# Designing a minibinder for the helical patch of RecO

A proline sits at the heart of this site on RecO, a DNA repair protein from Christiangramia forsetii, offering its nonpolar ring to a 65-residue minibinder. All structures and outcomes here are computed predictions, with no experimental check.

Target sequence: MLIHTKAIIISALKYGEADLIVKAYTLSDGLCTYMLKGVLKSRKGKFKASMFQSLTQLEIVANHRGGGKMEYLKEAKVTGNYQSLHTHPIKLAMVMFLAEMLRNAIREEESNEPLFHYLEYSFQFLDSTDKIANFHLLFLLNLTRYLGFQPEMGIKDLPVFNLLDGIFQDFSSNDYCIEGKNVDLLKSFLGTDFDALQYIKMNQTSRNDFLSMLLLYYELHIEGFRKPKSLSVLNEIFG

Starting binder: MTQKEKNKAIAEKFRKPVNLESPSFKIFLELLTDVYLQNLIDFFKKYAEPDFYERFIKTVEEVKQ

Computed backbone of the complex, before any changes:
């Protein structure tokens, strides 16, 4: 079936000496995998390897068979030119981390248009901002909404967060209940948007602790979730 | 601040919090595509202090052997 849709690149892996296996999240069909033959050896082809770098935004034409099979990419055009996302060293480290997070967290092949638009907006914001250090924390918290396990705020301001159940409560009821600074930060991030993110002040220790909490939350709610390999580099950069 | 001053500050942040010889940084460089690695080389060549750039290039050469 011939489709025309938007796509965000999640990963590109070399296959043999000249080929790429590309995973992308598409607006129309969700998570798709494409085999691109000869792209690494061709200087005159319609596909440049740089188009398939992590988080690149494309408009594509493809033939889809469905059923989890590799699909055939016919055309691709870069949409939205990133100004700094792939050239700014700190943003590049963030891109690598976030692409790993998406690769590990998005497991369903179903389309989710609200999720696609959230990713599209979020990475355009990251490209344009000078305030990078806490972006991934808000991004990952908001992403839980589209994955189906967003923390539930009740009417009452409660001191404990239950990571296992995803709720705030009065007292610790299991080994996955937390309290203190991370709960306060969680409340601050819930209901904050990217434009207001600059008003949340954190030091390196607080960022690392909060990120560790978020990764545990993902691990509890996504079967088979694995922490990104780039986590340690990210923690070192944001000191 | 000018963009040049901002970029020099970004390069300096990499010097202070990142150990160029650390396993974590070497893993990061290994995960980069050739295009991304070249973008990083170009940035540090232009904005980083020369002694940092020289150490960075030595690490890149070790990783890409």
């Amino acid at each position: 079936m011939l489709i025309h849709t938007k796509a965000i690149i999640i990963s590109a892996l070399k296959y043999g000496e000249a080929d790429l296996i590309v995973k992308a999240y598409t607006l129309s069909d969700g998570l798709c995998t494409y085999m691109l033959k000869g792209v690494l050896k061709s200087r005159k082809g319609k596909f440049k390897a740089s188009m398939f770098q992590s988080l690149t935004q494309l408009e594509i034409v493809a033939n889809h068979r469905g059923g989890g099979k590799m699909e055939y990419l016919k055309e691709a055009k870069v949409t939205g030119n990133y100004q700094s996302l792939h050239t700014h060293p700190i943003k590049l480290a963030m891109v690598m981390f976030l692409a790993e997070m998406l690769r590990n967290a998005i497991r369903e092949e179903e389309s989710n248009e609200p999720l696609f638009h959230y990713l599209e907006y979020s990475f355009q914001f990251l490209d344009s901002t000078d305030k990078i250090a806490n972006f991934h924390l808000l991004f990952l918290l908001n992403l839980t909404r589209y994955l189906g396990f967003q923390p539930e705020m009740g009417i009452k301001d409660l001191p404990v967060f239950n990571l296992l159940d995803g709720i705030f409560q009065d007292f610790s009821s299991n080994d996955y209940c937390i309290e203190g600074k991370n709960v306060d930060l969680l409340k601050s991030f819930l209901g904050t948007d990217f434009d207001a993110l600059q008003y949340i002040k954190m030091n390196q220790t607080s960022r690392n602790d909060f990120l560790s909490m978020l990764l545990l939350y993902y691990e509890l709610h996504i079967e088979g979730f694995r922490k990104p390999k780039s986590l340690s580099v990210l923690n070192e950069i944001f000191g | 601040m000018t963009q040049k001053e901002k970029n020099k500050a970004i390069a300096e942040k990499f010097r202070k919090p990142v150990n160029l010889e650390s396993p974590s940084f070497k893993i990061f460089l290994e995960l980069l595509t050739d295009v991304y690695l070249q973008n990083l080389i170009d940035f540090f060549k232009k904005y980083a202090e020369p002694d940092f750039y020289e150490r960075f290039i030595k690490t890149v050469e070790e990783v890409k052997q």

That proline is target Pro89, surrounded at the start by binder Ile10 and Phe14 from helix 1 and Leu40, Phe43 and Phe44 from helix 3. Nearby, binder Phe28 covers target Ala93, Met96 and Val233. Each step alters the working design, the best binder up to that point.

## Step 1: p.Phe14Trp and p.Ser22His

These substitutions leave the design a weaker predicted binder. The pose changes: in helix 1, binder Phe14 lies against target Pro89, Ile90 and Ile237, whereas Trp14 meets another patch around Leu215, Leu216 and Phe225. Binder loop residue 22 moves from grazing target Glu236 to contacting Lys229. The indole may be too large for the original site, though its effect is not isolated.

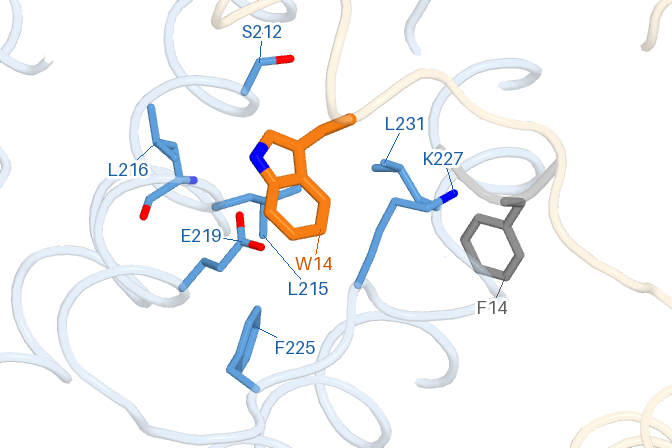
p.Phe14Trp with the old binder overlaid on the new pose, showing the old side chain in gray, the new in orange, and target residues including Leu215, Leu216 and Phe225 in blue. In every panel, a dashed line is a polar contact in that particular model; the text follows the consensus of the predictions, so the two can differ.

## Step 2: p.Lys13Leu and p.Phe43Trp

With this pair applied, predicted binding is greatly reduced. Beforehand, binder Lys13 in helix 1 brushes target Ile90, and binder Phe43 rests on target Pro89. Afterward the binder cannot be placed reliably, so crowding at the proline is only a guess. The starting binder remains the working design.

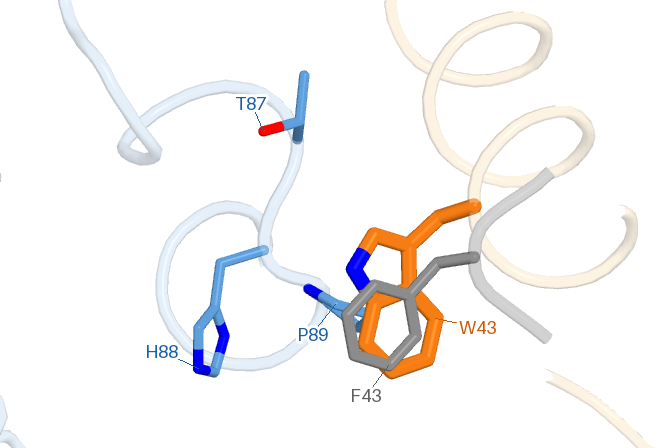
p.Phe43Trp beside target Thr87, His88 and Pro89.

## Step 3: p.Leu31Trp

Per the model, p.Leu31Trp probably boosts affinity for the target. Binder Leu31, in helix 2, only skims target Met96 and Glu100, while tryptophan reaches Gln53, Leu92, Val95 and Met96. Binder Thr33 gains a hydrogen bond to target Gln53, although binder Tyr36 loses its bond to the backbone of target Ser54. In this setting, the broad ring plausibly covers nonpolar surface that leucine leaves open. Trp31 enters the working design.

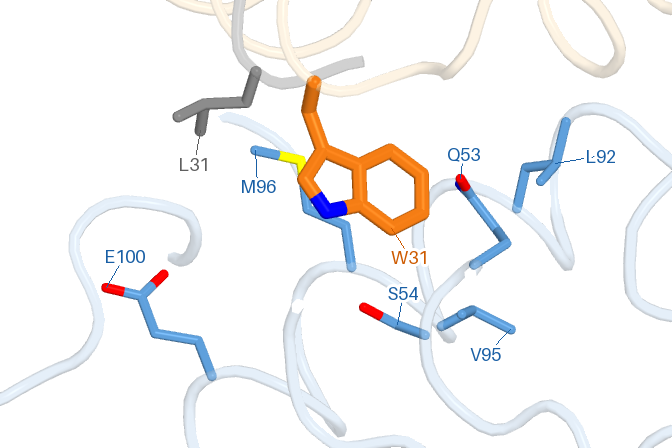
p.Leu31Trp with target Gln53, Leu92, Val95 and Met96.

## Step 4: p.Pro17Lys and p.Val18Leu

Under these loop substitutions, predicted affinity goes down. Binder Pro17 and Val18 both lean on target Ile237. Lys17 instead hydrogen-bonds to the backbone of target Gly239, and Leu18 scarcely reaches target Glu236. Binder helix 1 also loses contacts with target Pro89 and Ile90, which may outweigh the new bond.

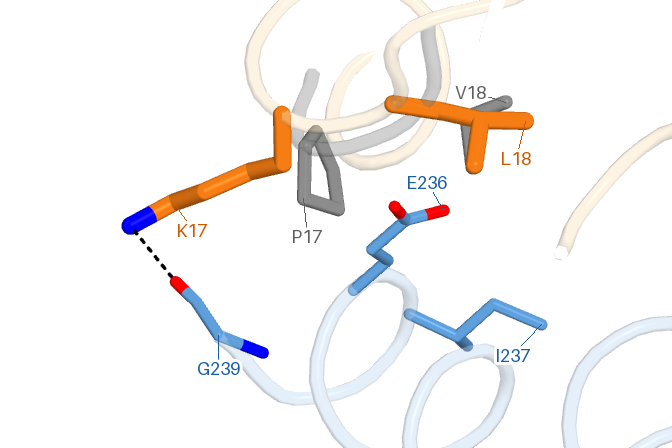
p.Pro17Lys and p.Val18Leu near target Glu236, Ile237 and Gly239.

## Step 5: p.Phe28Leu

This substitution leaves the design a weaker binder in the model. From helix 2, binder Phe28 spans target Leu92, Ala93, Met96 and Val233, of which leucine retains only Met96. Hydrophobicity alone seems insufficient: the ring's reach probably lets it bridge the two target helices.

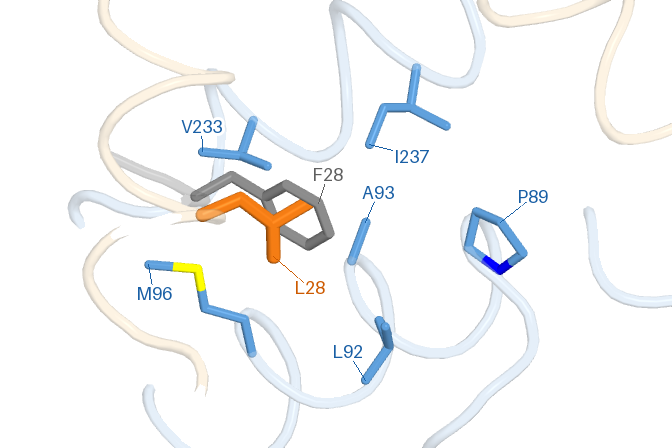
p.Phe28Leu among target Leu92, Ala93, Met96 and Val233.

## Step 6: p.Arg55Gln

With p.Arg55Gln applied, binding is expected to be maintained. Neither side chain at this helix 4 position has a lasting contact with RecO, which may be why removing the charge matters little despite shifts elsewhere. The working design keeps Arg55.

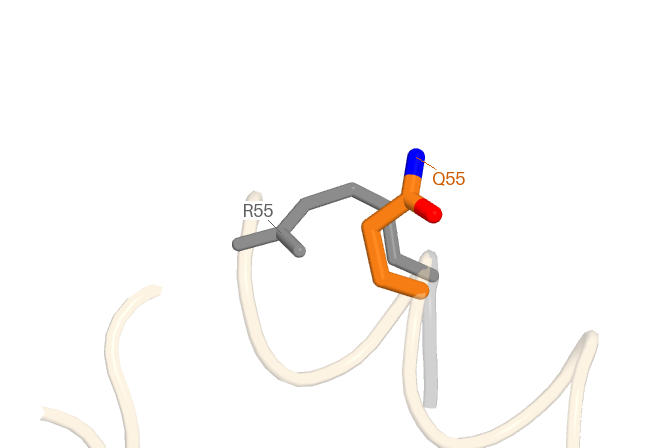
p.Arg55Gln, with no target residue close enough to draw.

## Step 7: p.Pro17Phe and p.Phe25Asp

Per the model, this pair probably lowers affinity sharply. In the working design, Pro17 contacts target Ile237 and Phe25, in helix 2, grazes target Glu236. The variant has no dependable placement. Losing a rigid loop residue or putting aspartate into a helix could disturb the binder's shape, but contacts cannot settle this.

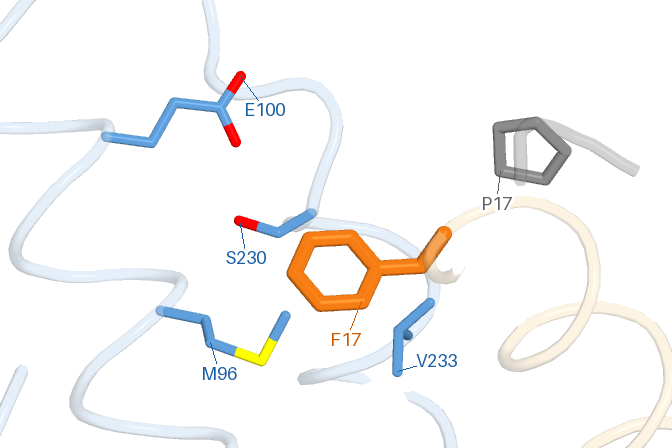
p.Pro17Phe with target Met96, Glu100, Ser230 and Val233, the old binder overlaid on the new pose.

## Step 8: p.Ser24Arg and p.Asn39Thr

Under these substitutions, computed affinity falls steeply. Binder Ser24, in helix 2, hydrogen-bonds to target Ser232 and nestles against Val233, while binder Asn39, in helix 3, meets target Thr87. No trustworthy pose remains afterward. Arginine may not fit where serine does, and threonine's branching may also disfavor its helix.

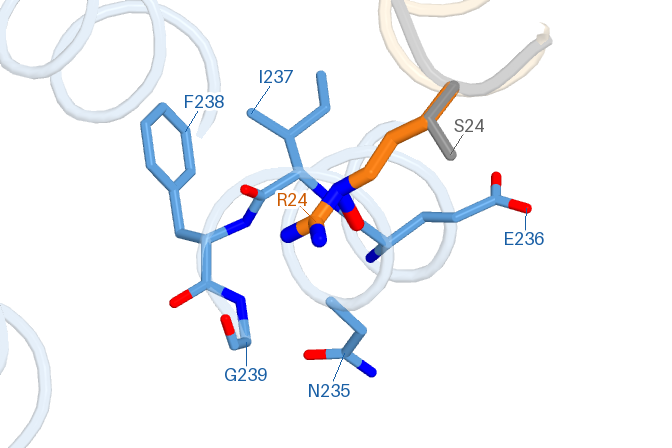
p.Ser24Arg with target Asn235 through Gly239, the old binder overlaid on the new pose.

## Step 9: p.Ser24Phe and p.Phe25Val

This pair leaves the design a far weaker predicted binder. It removes the binder hydroxyl that bonds to target Ser232 and the ring beside target Glu236, and the resulting arrangement is uncertain. Extra bulk at position 24 and loss of Phe25 are both possible causes.

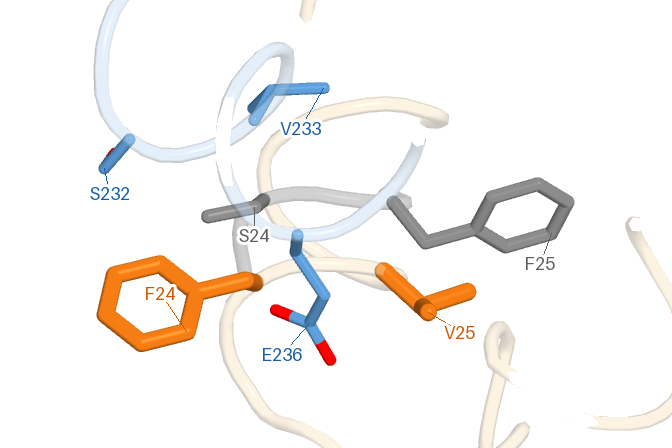
p.Ser24Phe and p.Phe25Val beside target Ser232, Val233 and Glu236.

## Step 10: p.Pro17Arg and p.Phe28Leu

With both applied, modelled binding is reduced. Binder Arg17 keeps the contact with target Ile237 and adds a hydrogen bond to its backbone. Binder Leu28 reaches target Met96 and Val233 but gives up Leu92 and Ala93. This agrees with step 5 and suggests that the loop bond cannot compensate for the missing ring.

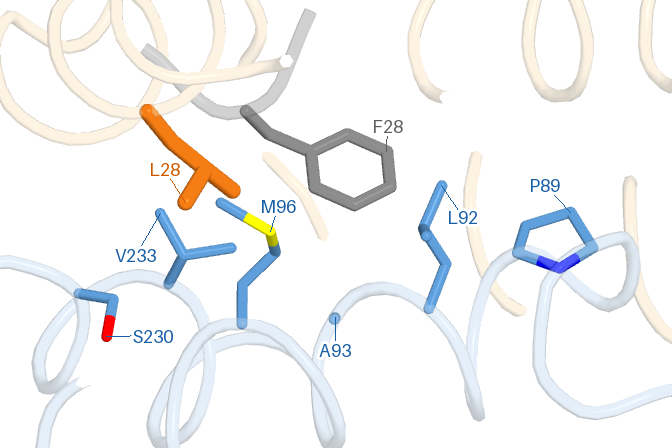
p.Phe28Leu with target Leu92, Ala93, Met96 and Val233.

## Step 11: p.Val35Ile

Per the model, p.Val35Ile probably lowers affinity by a large margin. Binder Val35, in helix 3, contacts target Ser50, and isoleucine adds Ala49 and Gln53. Across the interface, however, binder Ser24 leaves target Ser232 and Val233 for Glu236. The extra methyl group may nudge the whole binder, though the contacts do not explain so large a loss.

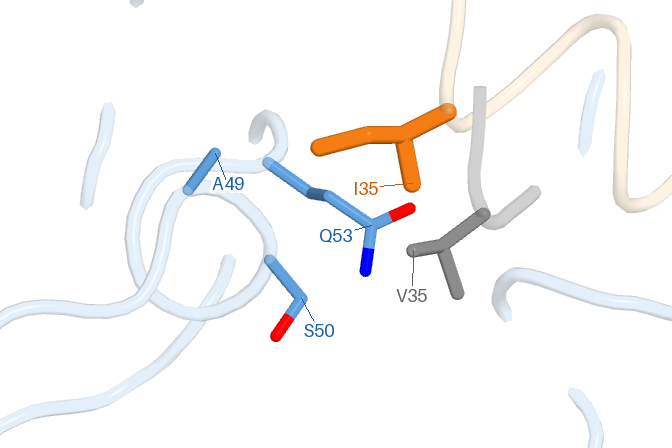
p.Val35Ile against target Ala49, Ser50 and Gln53.

## Step 12: p.Trp31Ser and p.Phe44Leu

Under this pair, predicted affinity goes down. Binder Ser31 retains just a trace of contact with target Met96, vacating Gln53, Leu92 and Val95, and binder Leu44 hardly reaches target Pro89, which phenylalanine covers. A salt bridge forms between binder Asp34 and target Lys14, but apparently does not replace the lost nonpolar contact.

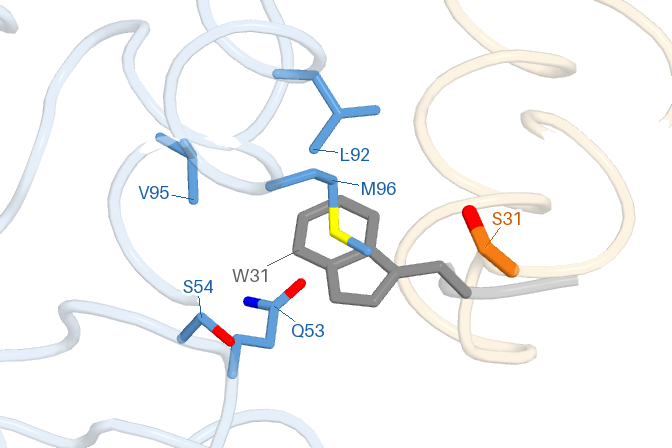
p.Trp31Ser with target Gln53, Leu92, Val95 and Met96.

## Step 13: p.Ser24Val and p.Phe43Tyr

These substitutions leave the design a much weaker binder in the model. Valine lacks the hydroxyl that binder Ser24 offers target Ser232, while tyrosine adds one to the ring resting on target Pro89. Either could be a mismatch, but the new pose is too uncertain to interpret.

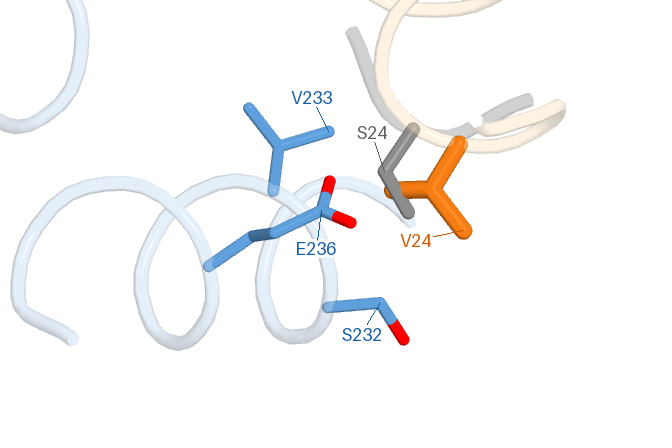
p.Ser24Val near target Ser232, Val233 and Glu236.

## Step 14: p.Trp31Ile

With p.Trp31Ile applied, binding is expected to be reduced. Isoleucine keeps target Met96 but loses Gln53, Leu92 and Val95. Binder Tyr36 regains its bond to the backbone of target Ser54, while binder Ser24 trades target Ser232 for Glu236. As step 3 suggests, reach at position 31 seems useful with the present neighbors.

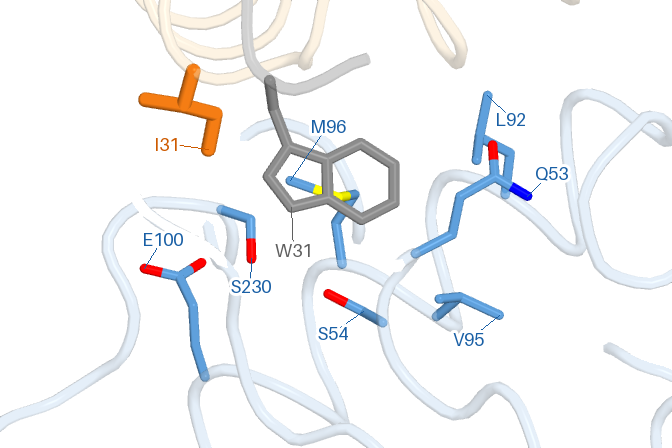
p.Trp31Ile among target Gln53, Leu92, Val95 and Met96.

## Step 15: p.Phe25Lys

Per the model, p.Phe25Lys probably lowers affinity severely. Lysine makes fuller contact with target Glu236 than phenylalanine does, yet no salt bridge appears. Binder Lys13, Val18 and Ser24 lose interactions with target Ile90, Ile237 and Ser232, respectively. Phe25 may support the binder's own shape more than its faint target contact suggests.

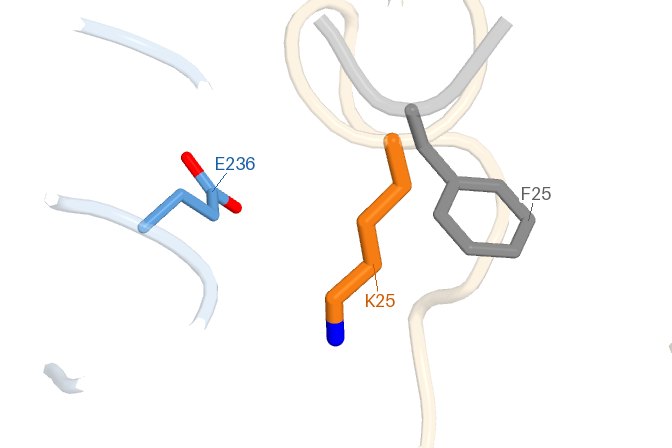
p.Phe25Lys beside target Glu236.

## Step 16: p.Tyr36Glu and p.Lys64Arg

Under these substitutions, predicted affinity goes up greatly. In helix 3, binder Tyr36 lies against target Ser50, Gln53 and His86, hydrogen-bonding to the histidine. Glu36 contacts target Gln53 and Leu92 and bonds to the Ser54 backbone, plausibly because a carboxylate suits a backbone amide. Binder Trp31 shifts toward target Glu100 and Lys229. Position 64, in helix 4, makes no stable target contact before or after, but the substitutions are not separated, so the gain belongs to the pair. Both join the working design.

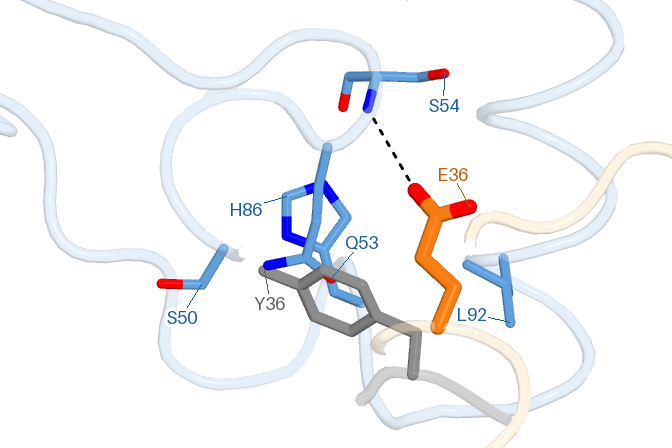
p.Tyr36Glu with target Ser50, Gln53, Ser54, His86 and Leu92.

## Step 17: p.Pro17Lys and p.Val18Leu

This time the pair leaves the design about as good a predicted binder. Both binder positions give up target Ile237, with Lys17 bonding to the backbone of target Gly239 and Leu18 meeting target Val233. Binder Lys13 takes over contact with target Ile237, so gains and losses may cancel. The pair is not retained.

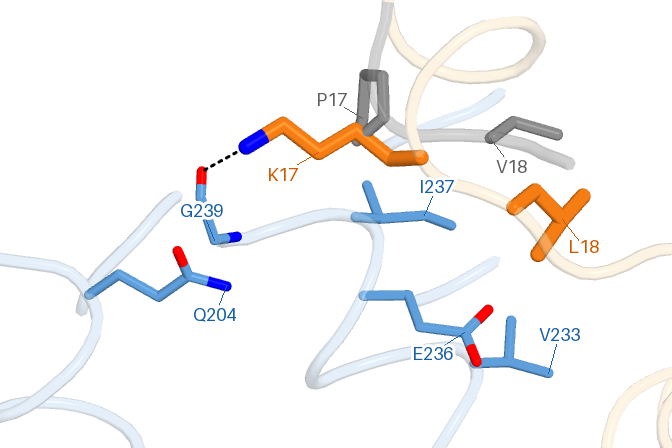
p.Pro17Lys and p.Val18Leu near target Val233, Ile237 and Gly239.

## Step 18: p.Trp31Leu and p.Thr33Ser

With these applied, modelled binding is slightly enhanced. Binder Trp31 by now contacts target Met96, Glu100 and Lys229, and leucine keeps the latter two while exchanging Met96 for Ser230. In the binder loop, Ser33 drops threonine's marginal contact with target Gln53. Having already left target Leu92 and Val95, the indole may no longer offer its earlier advantage, though neither substitution can be credited alone. Both are carried forward.

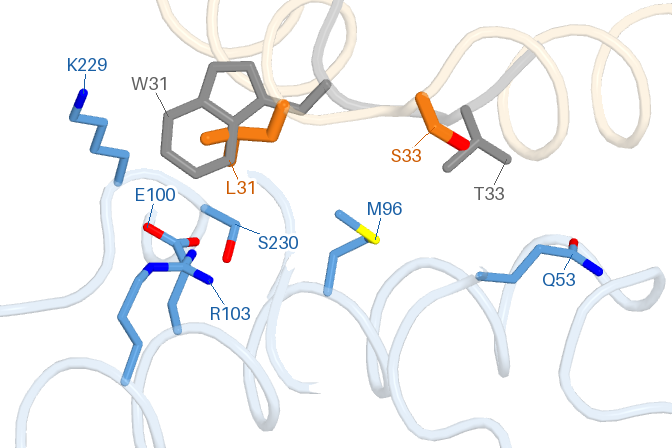
p.Trp31Leu and p.Thr33Ser with target Gln53, Met96, Glu100, Lys229 and Ser230.

## Step 19: p.Pro17Lys and p.Val18Leu

Under the loop pair, computed affinity holds roughly steady. Binder residue 17 exchanges contact with target Glu236 for a bond to the Gly239 backbone, while binder residue 18 keeps target Ile237 and adds Glu236. Losses elsewhere, including that of binder Phe44 against target Pro89, may offset this. The working design is unchanged.

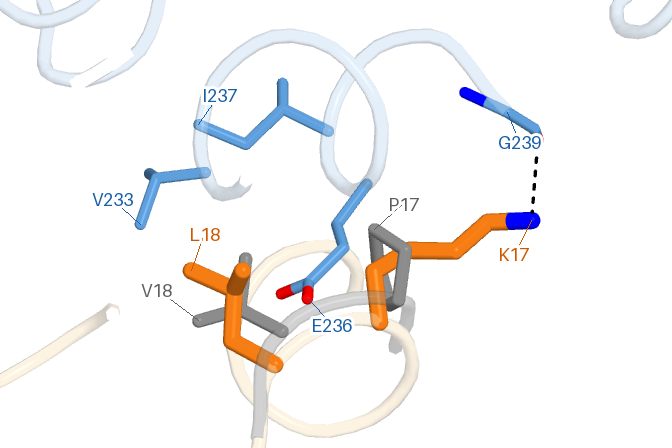
p.Val18Leu and p.Pro17Lys beside target Val233, Glu236, Ile237 and Gly239.

## The resulting design: p.Thr33Ser, p.Tyr36Glu and p.Lys64Arg

The best design comes from step 18: MTQKEKNKAIAEKFRKPVNLESPSFKIFLELLSDVELQNLIDFFKKYAEPDFYERFIKTVEEVRQ

It is predicted to bind far better than the starting binder, and its interface is modelled with confidence. Position 31 has returned to its original leucine.

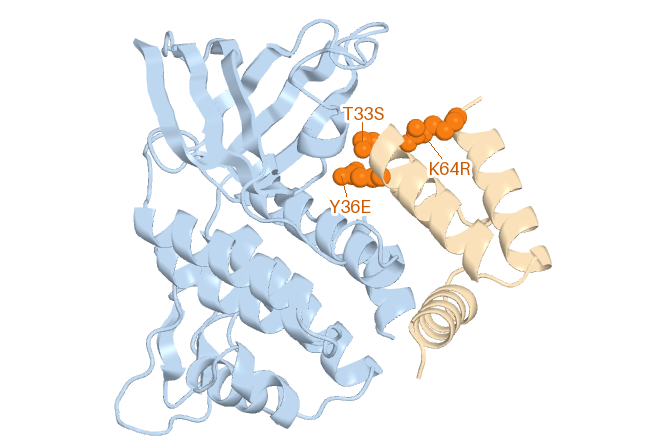
The whole final complex, with the target pale blue, the binder pale orange and side chains that differ from the start as orange spheres.

## What RecO wants from a binder

The predictions favor a nonpolar collar around target Pro89, built from binder Ile10, Phe14, Leu40, Phe43 and Phe44. Beside it, they favor an aromatic ring at binder position 28 bridging target Ala93, Met96 and Val233, with binder Leu32 covering target Leu92 and Met96.

At the polar edge, the favored design has Glu36, introduced together with Arg64, hydrogen-bonding to target Ser54. Binder Asn39 bonds to target Gln53 and the His86 backbone, and binder Asp34 pairs with target Lys14. Binder position 31 appears to depend on context: tryptophan is preferred alongside Tyr36, while leucine serves alongside Glu36 and Ser33.

On the binder, the predictions argue against shrinking Phe28 to leucine, enlarging Val35 to isoleucine or replacing Phe25 with lysine. They also favor keeping the small Ser24 and avoiding larger rings at positions 14 and 43, although that evidence comes only from paired substitutions. Variants that add a hydrogen bond from binder position 17 to the target's backbone bring no predicted gain, so such bonds are a poor reason to disturb the nonpolar core of the interface.